# Nanobody design against the ubiquinol-cytochrome c reductase iron-sulfur subunit

The nanobody covered a surface of strands, loops and short helical stretches, with both hydrophobic and charged side chains, on the ubiquinol-cytochrome c reductase iron-sulfur subunit from Campylobacterota. All structures and outcomes here were computed by a prediction model, not measured, and real binding may differ.

Target sequence: MDRNRRLVNYSLLALTGTGVYYTVGTMFQSLEPPKKALLDAATFIDTTSLPLNEIAYFSWQKKPLFILKKDASMVLDQKRDIKIGDYYYTLMVGICTHLGCVPKYDASSKRFICPCHNGQFDYNGNALASPVTKPLVIPPFKVHDEMIIVGEVGEAYLQLMEAAKA

Starting nanobody: DVQLVESGGGLVQPGGSLRLSCAASGDTSGIYYMGWYRQAPGKQRELVATIFRSGRTLYADSVKGRFTISRDNAKNTVYLQMNSLRPEDTAVYYCNAKARGRGVDEEDYWGQGTLVTVSS

Co-folded model of the target and the binder:
Amino acid sequence: MDRNRRLVNYSLLALTGTGVYYTVGTMFQSLEPPKKALLDAATFIDTTSLPLNEIAYFSWQKKPLFILKKDASMVLDQKRDIKIGDYYYTLMVGICTHLGCVPKYDASSKRFICPCHNGQFDYNGNALASPVTKPLVIPPFKVHDEMIIVGEVGEAYLQLMEAAKA
Amino acid sequence: DVQLVESGGGLVQPGGSLRLSCAASGDTSGIYYMGWYRQAPGKQRELVATIFRSGRTLYADSVKGRFTISRDNAKNTVYLQMNSLRPEDTAVYYCNAKARGRGVDEEDYWGQGTLVTVSS
């Protein structure tokens, strides 16, 4: 094979490889969530209107959100809690980490209990009993004044994600 | 259910102004807050402004001081006054309402969008 034929062959292989690379790359980008899923609005939680020591319910991306405004008697969890002003809040996606049922809060035991397979979480969202092994998810959020904006990434969210690695 | 109808989009030169309107109909007593989002070509949808039932407002940093959201309760209509428009404000603008859905769940309701083009 002479030099010119060899150069043409390598050039064709390089062009083919580049084409495959970009085609595969664009296919992976097309596997991102549909734009409709990103079209769901942010959810705004006015923390000044939340009752103490009660679970408040919101919705984001058609998923339930649970938020707890803690009083002084409640156990703080530095891997979960959001400090705003003088209060601590725990924000969680209300989807059981076993198979995706919506847990219910039982006020007498102060636990979330999944009705599907009896998975249990404490009021901080930590897994307590089989079959759950993972805590309730913390959604992306940003603190703006005394408002929590669910659906944006803020410094407090990033700090909680870093704390979860420890 | 809540239905949202947007209007007021168009072509405008940089530095110009537009006023968008969003008329809500249906079960409007269940609306918790309304707002505007925008989506530029090739970008994700972003929050522009929100107005709460209390009258409190919130703005994205990129539009603060230039855009004003307001509400006419008698008409169930929310407005977005857009001043000092820039080419980067070019997008489809969507009205959103967060409202009581079926049962007790919250749901998002969307308009069809109105195009704003800021170009020389």

Numbering is sequential along each chain rather than by an antibody scheme. Mutations were always made in the binder, on the best design so far, called the baseline.

At the start, binder Tyr33, Leu47, Thr50, Phe52 and Leu58 surrounded target Phe44. Binder Tyr33, Tyr37 and Glu106 hydrogen-bonded to the target backbone at Phe44, Ala42 and Ser59, respectively.

## Round 1

Mutating glycine 30 to arginine (CDR1), phenylalanine 52 to isoleucine (CDR2) and lysine 98 to histidine (CDR3) made the binder a worse partner in the prediction. Ile52 kept contact with target Met147 but lost Phe44, and the shorter His98 lost lysine's hydrogen bond to target Thr43. Position 30 stayed clear of the target.

The binder shifted, pulling its Leu58 off target Phe44 too. These losses may have outweighed new hydrogen bonds to target Ala42 and Thr48. The starting design remained the baseline.

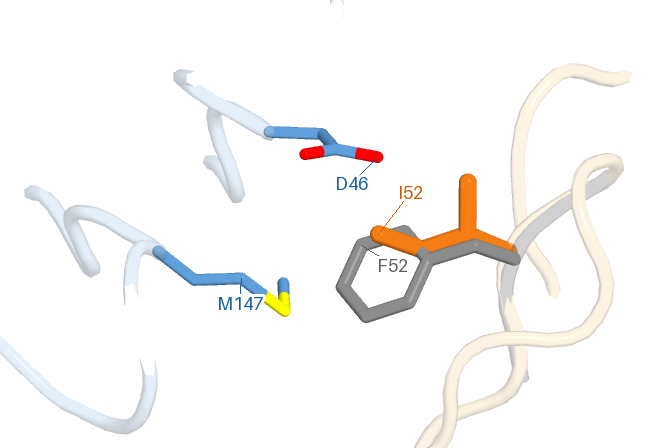
Phenylalanine 52 to isoleucine near target Asp46 and Met147, with the old side chain gray, the new one orange and target residues blue. These views use one predicted model apiece and draw its polar contacts as dashes; the discussion ignores those that don't recur across predictions.

## Round 2

Between the baseline and a variant with phenylalanine 52 to valine, arginine 56 to histidine (CDR2) and aspartate 108 to asparagine (CDR3), the baseline was by far the better predicted binder. The variant could not be placed reliably. Valine offered less surface for target Phe44 and Met147, and histidine lacked arginine's dependable positive charge near target Asp46 and Asp145. Binder Asp108 had rested against target Ala41.

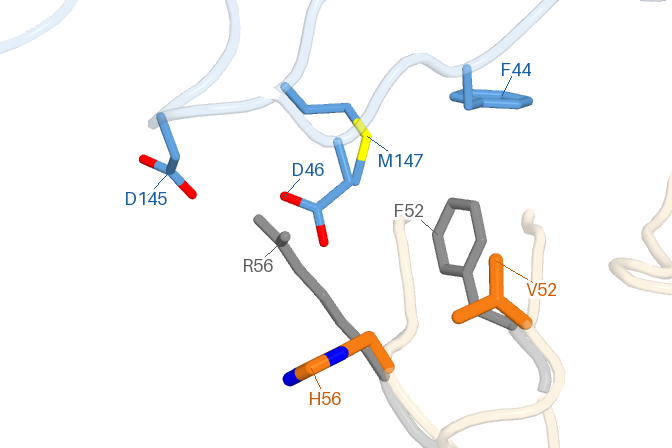
Arginine 56 to histidine and phenylalanine 52 to valine on the earlier pose, with target Phe44, Asp46, Asp145 and Met147.

## Round 3

The predicted consequence of tyrosine 33 to arginine (CDR1), phenylalanine 52 to leucine and aspartate 108 to glutamate was greatly weakened binding. No convincing complex emerged. Binder Tyr33 had both leaned on target Phe44 and hydrogen-bonded to its backbone, a double role that flexible, charged arginine may have filled poorly. Its effect could not be separated from the milder substitutions.

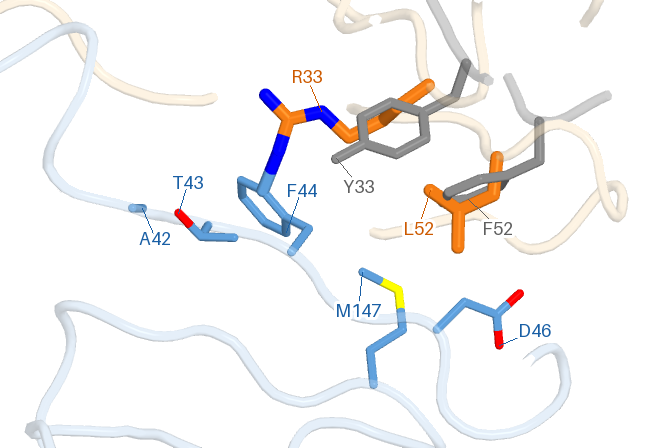
Tyrosine 33 to arginine and phenylalanine 52 to leucine, with target Ala42, Thr43, Phe44, Asp46 and Met147.

## Round 4

On this prediction, threonine 50 to serine (CDR2), arginine 56 to asparagine and asparagine 96 to aspartate (CDR3) would make binding much weaker. The binder's position became uncertain. Serine removed a methyl group beside target Phe44, Asn56 dropped a positive charge near the target's aspartates, and Asp96 added a negative one where asparagine had grazed target Ala41.

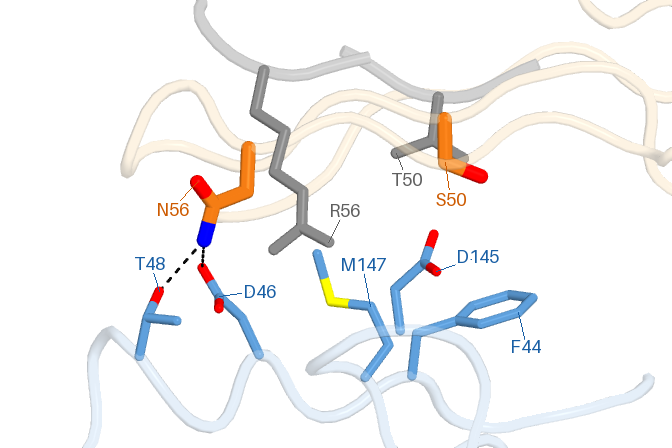
Arginine 56 to asparagine and threonine 50 to serine, with target Phe44, Asp46, Thr48, Asp145 and Met147.

## Round 5

With arginine 56 to serine, leucine 58 to phenylalanine (CDR2) and aspartate 108 to leucine, predicted affinity fell sharply. Binder Phe58 retained leucine's contacts with target Phe44, His144 and Ile149, and Leu108 still met target Ala41. Ser56 lost arginine's light contact, making it a plausible cause. The binder shifted, and new contacts with target Ala42, Tyr57 and Ser59 did not compensate.

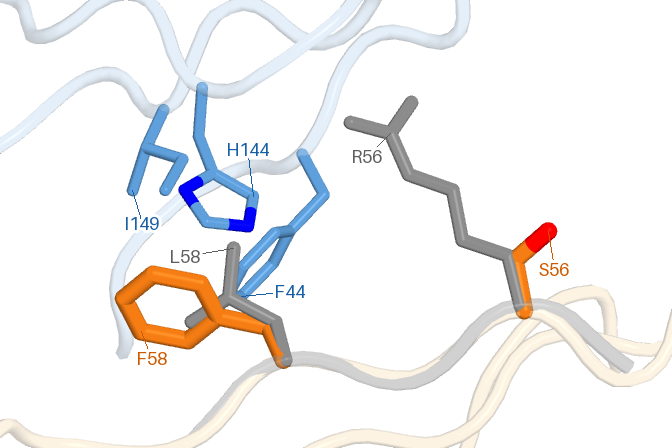
Leucine 58 to phenylalanine and arginine 56 to serine, overlaid on the new pose with target Phe44, His144 and Ile149.

## Round 6

The variant with tyrosine 33 to glycine, arginine 56 to valine and leucine 58 to phenylalanine was expected to bind far worse. Neither Gly33 nor Val56 held contact with the target. As the binder moved, its Phe58 traded target Phe44 for Lys142, and its Asp61 formed a salt bridge with that lysine. Binder Lys98 reached target Phe44 but apparently could not replace the lost packing and hydrogen bond.

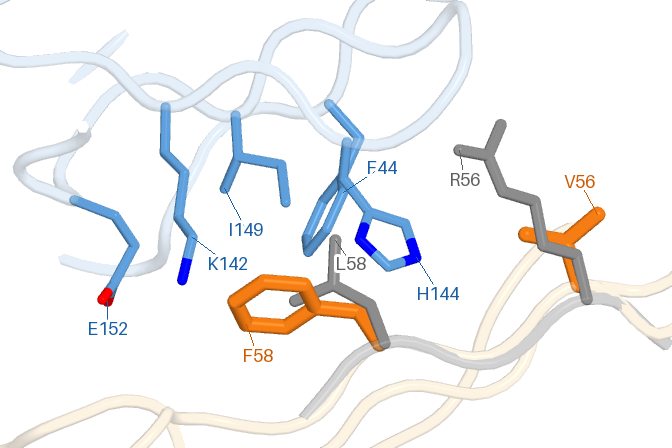
Leucine 58 to phenylalanine and arginine 56 to valine, overlaid on the new pose with target Phe44, Lys142, His144, Ile149 and Glu152.

## Round 7

Arginine 56 to tyrosine, on its own, made the binder much worse in the model. No dependable placement was found. Arginine had only brushed target Asp46, Asp145 and Met147, so direct contacts hardly explained the size of the loss. Attraction between its charge and this acidic patch may have mattered, which would also fit the earlier replacements.

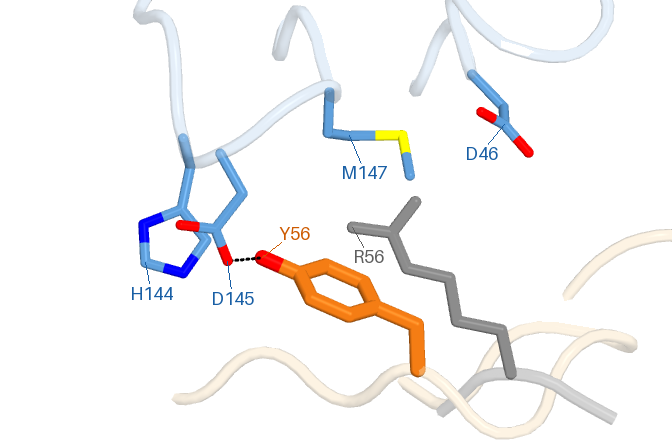
Arginine 56 to tyrosine, with target Asp46, His144, Asp145 and Met147.

## Round 8

Set against a variant with phenylalanine 52 to lysine, leucine 58 to proline and asparagine 96 to lysine, the baseline was predicted to bind far better. The variant's orientation was unresolved. Lys52 put a charge where a ring had covered target Phe44 and Met147. Proline may have distorted the binder's backbone while giving up leucine's reach toward target His144 and Ile149.

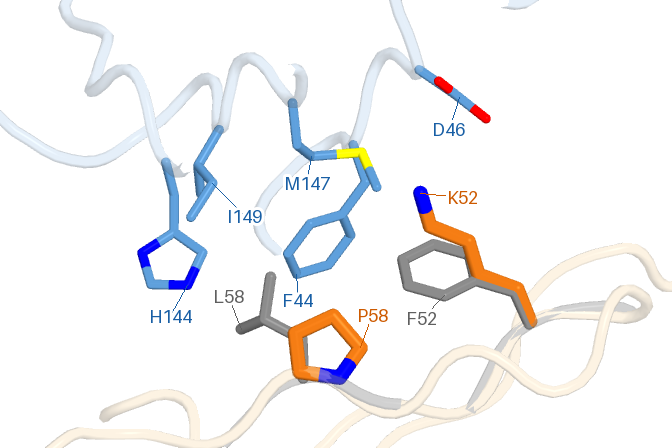
Leucine 58 to proline and phenylalanine 52 to lysine on the earlier pose, with target Phe44, Asp46, His144, Met147 and Ile149.

## Round 9

The computed result of tyrosine 33 to leucine, phenylalanine 52 to proline and arginine 56 to lysine was much weaker binding. The model gave no trustworthy complex. Both aromatic rings beside target Phe44 were gone, along with tyrosine's hydroxyl. Lys56 preserved the charge, but the accompanying mutations obscured whether it could stand in for arginine.

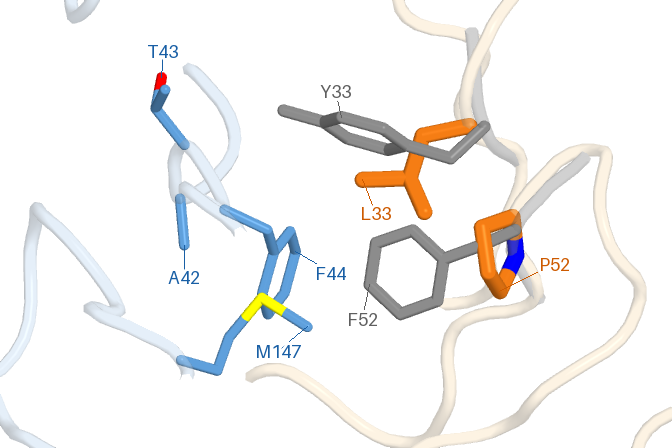
Tyrosine 33 to leucine and phenylalanine 52 to proline on the earlier pose, with target Ala42, Thr43, Phe44 and Met147.

## Round 10

Tyrosine 33 to aspartate, phenylalanine 52 to asparagine and aspartate 108 to glutamate would, by this prediction, weaken binding greatly. The binder had no well-defined position. Small polar residues were probably poor cover for target Phe44, while Glu108 merely lengthened an acidic side chain near target Ala41.

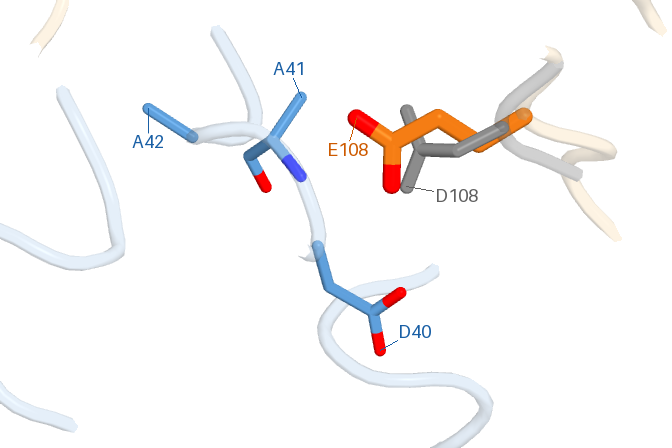
Aspartate 108 to glutamate on the earlier pose, with target Asp40, Ala41 and Ala42.

## Round 11

After arginine 56 to tyrosine, asparagine 96 to methionine and glutamate 106 to lysine (CDR3), modelled affinity dropped steeply. The arrangement was again uncertain. Lys106 reversed the charge of a residue that had hydrogen-bonded to the backbone of target Ser59. Since Tyr56 alone had caused a large loss, little could be inferred about the other mutations.

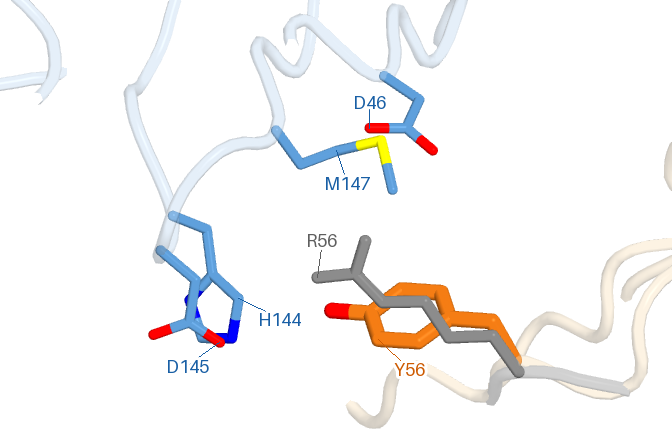
Arginine 56 to tyrosine on the earlier pose, with target Asp46, His144, Asp145 and Met147.

## Round 12

The variant with threonine 50 to proline, phenylalanine 52 to isoleucine and asparagine 96 to phenylalanine was predicted to bind far worse. It could not be docked convincingly. Ile52 had allowed a defined complex in round 1, so Pro50 may have disturbed the binder beside target Phe44, or bulky Phe96 may have crowded target Ala41.

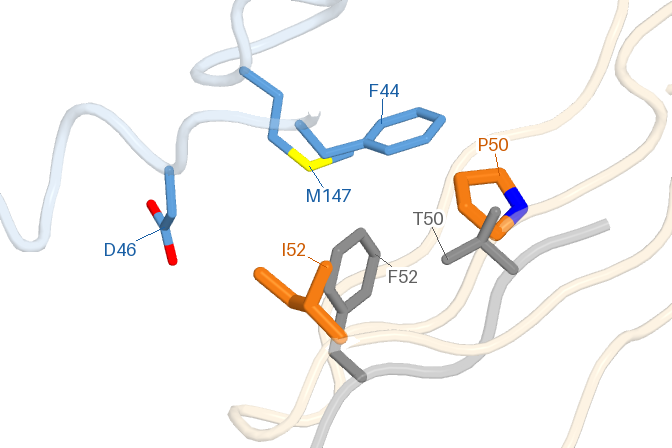
Phenylalanine 52 to isoleucine and threonine 50 to proline, with target Phe44, Asp46 and Met147.

## Round 13

Glycine 30 to arginine, leucine 58 to tyrosine and valine 104 to leucine (CDR3) made the binder better in the prediction. In a shifted pose, binder Tyr58 kept the contacts with target Phe44, His144 and Ile149 and added a hydrogen bond to target Lys142, using a hydroxyl that leucine and phenylalanine lack. Positions 30 and 104 made no lasting contact before or after, so tyrosine was the likeliest contributor, although it was not tested alone. All three mutations entered the baseline.

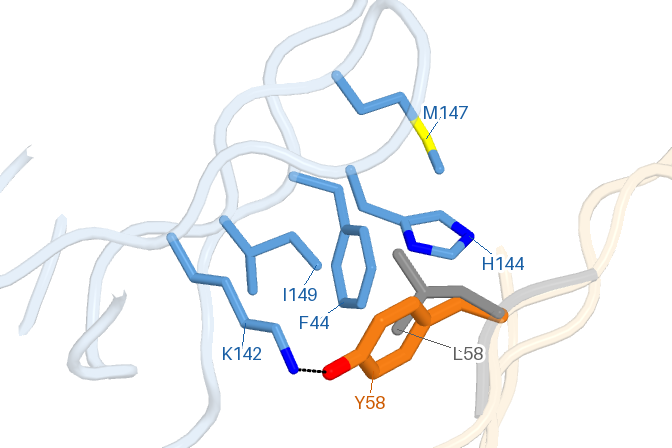
Leucine 58 to tyrosine, overlaid on the new pose with target Phe44, Lys142, His144, Met147 and Ile149.

## Round 14

Of the new baseline and its tyrosine 32 to arginine variant (CDR1), the variant was the better predicted binder. Tyrosine had stayed off the target, whereas arginine just reached target Phe44 and Phe58. Its charged tip can interact favorably with aromatic rings, but such faint contacts only partly explained the gain. Arg32 was carried forward.

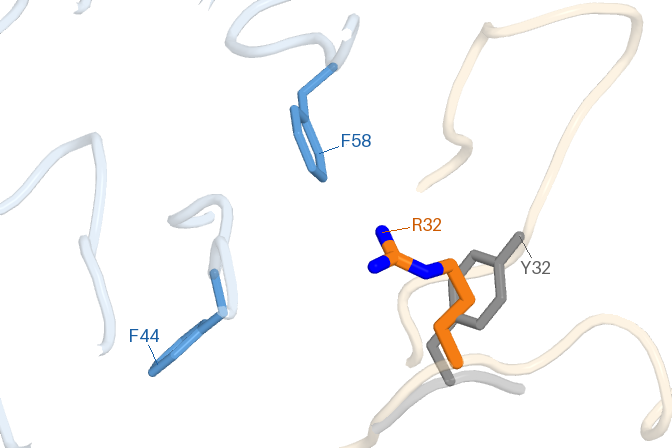
Tyrosine 32 to arginine, with target Phe44 and Phe58.

## Round 15

The predicted effect of phenylalanine 52 to leucine, glycine 101 to leucine and glycine 103 to arginine (the latter two in CDR3) was stronger binding. Leu52 retained target Phe44 and Met147 and also met Asp46. Arg103 lay against target Tyr57, where glycine had made no contact, while position 101 remained uninvolved.

The binder shifted so that its Arg32 rested on target Phe58 and hydrogen-bonded to the Phe44 backbone, and its Tyr33 bonded to the target's Ala42 backbone. Binder Leu47 lost target Glu152, and binder Lys98 lost a bond to target Ala42. No single mutation could be credited, and Leu52 had also been part of the weaker round 3 variant. All three were kept.

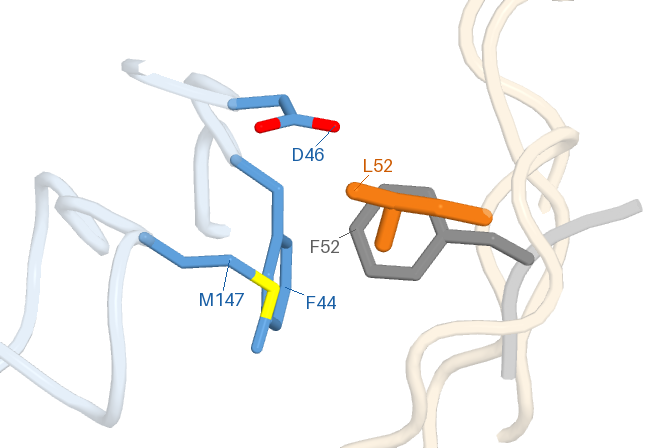
Phenylalanine 52 to leucine, with target Phe44, Asp46 and Met147.

## Final design

The best design combined the mutations of rounds 13, 14 and 15. It had a confidently modelled interface and was predicted to bind far better than the start.

Final nanobody: DVQLVESGGGLVQPGGSLRLSCAASGDTSRIRYMGWYRQAPGKQRELVATILRSGRTYYADSVKGRFTISRDNAKNTVYLQMNSLRPEDTAVYYCNAKARLRRLDEEDYWGQGTLVTVSS

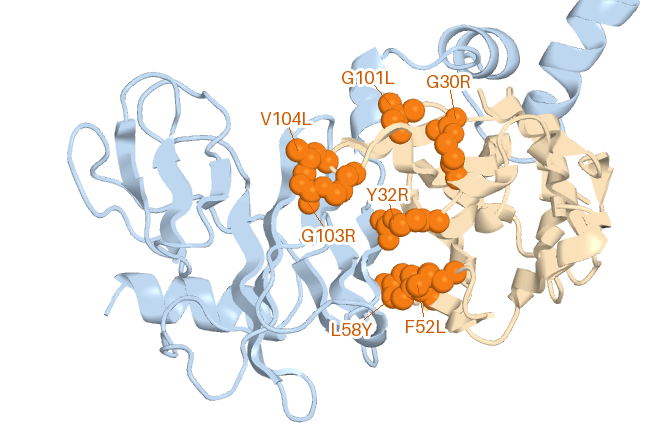
The final complex, with the target pale blue, the binder pale orange and side chains that differ from the start as orange spheres.

## What the predictions favored

The predictions favored enclosing target Phe44 with binder Tyr33, Leu47, Thr50, a hydrophobic residue at 52 (phenylalanine or leucine) and Tyr58, whose hydroxyl also reached target Lys142. Binder Arg32, Tyr33 and Tyr37 supplied hydrogen bonds to the target backbone at Ala42 and Phe44.

Single mutations supported arginine at binder positions 32 and 56, the latter ending in salt bridges with target Asp46 and Glu146. In the final CDR3, Lys98 and Glu106 hydrogen-bonded to target Thr43 and Ser59, while Arg100, Arg103 and Leu104 gathered around target Tyr57.

The clearest change to avoid was replacing binder Arg56. The predictions also disfavored variants that removed Tyr33, put small or polar residues at 52, or introduced proline at 50, 52 or 58, though those changes were only tested in combination.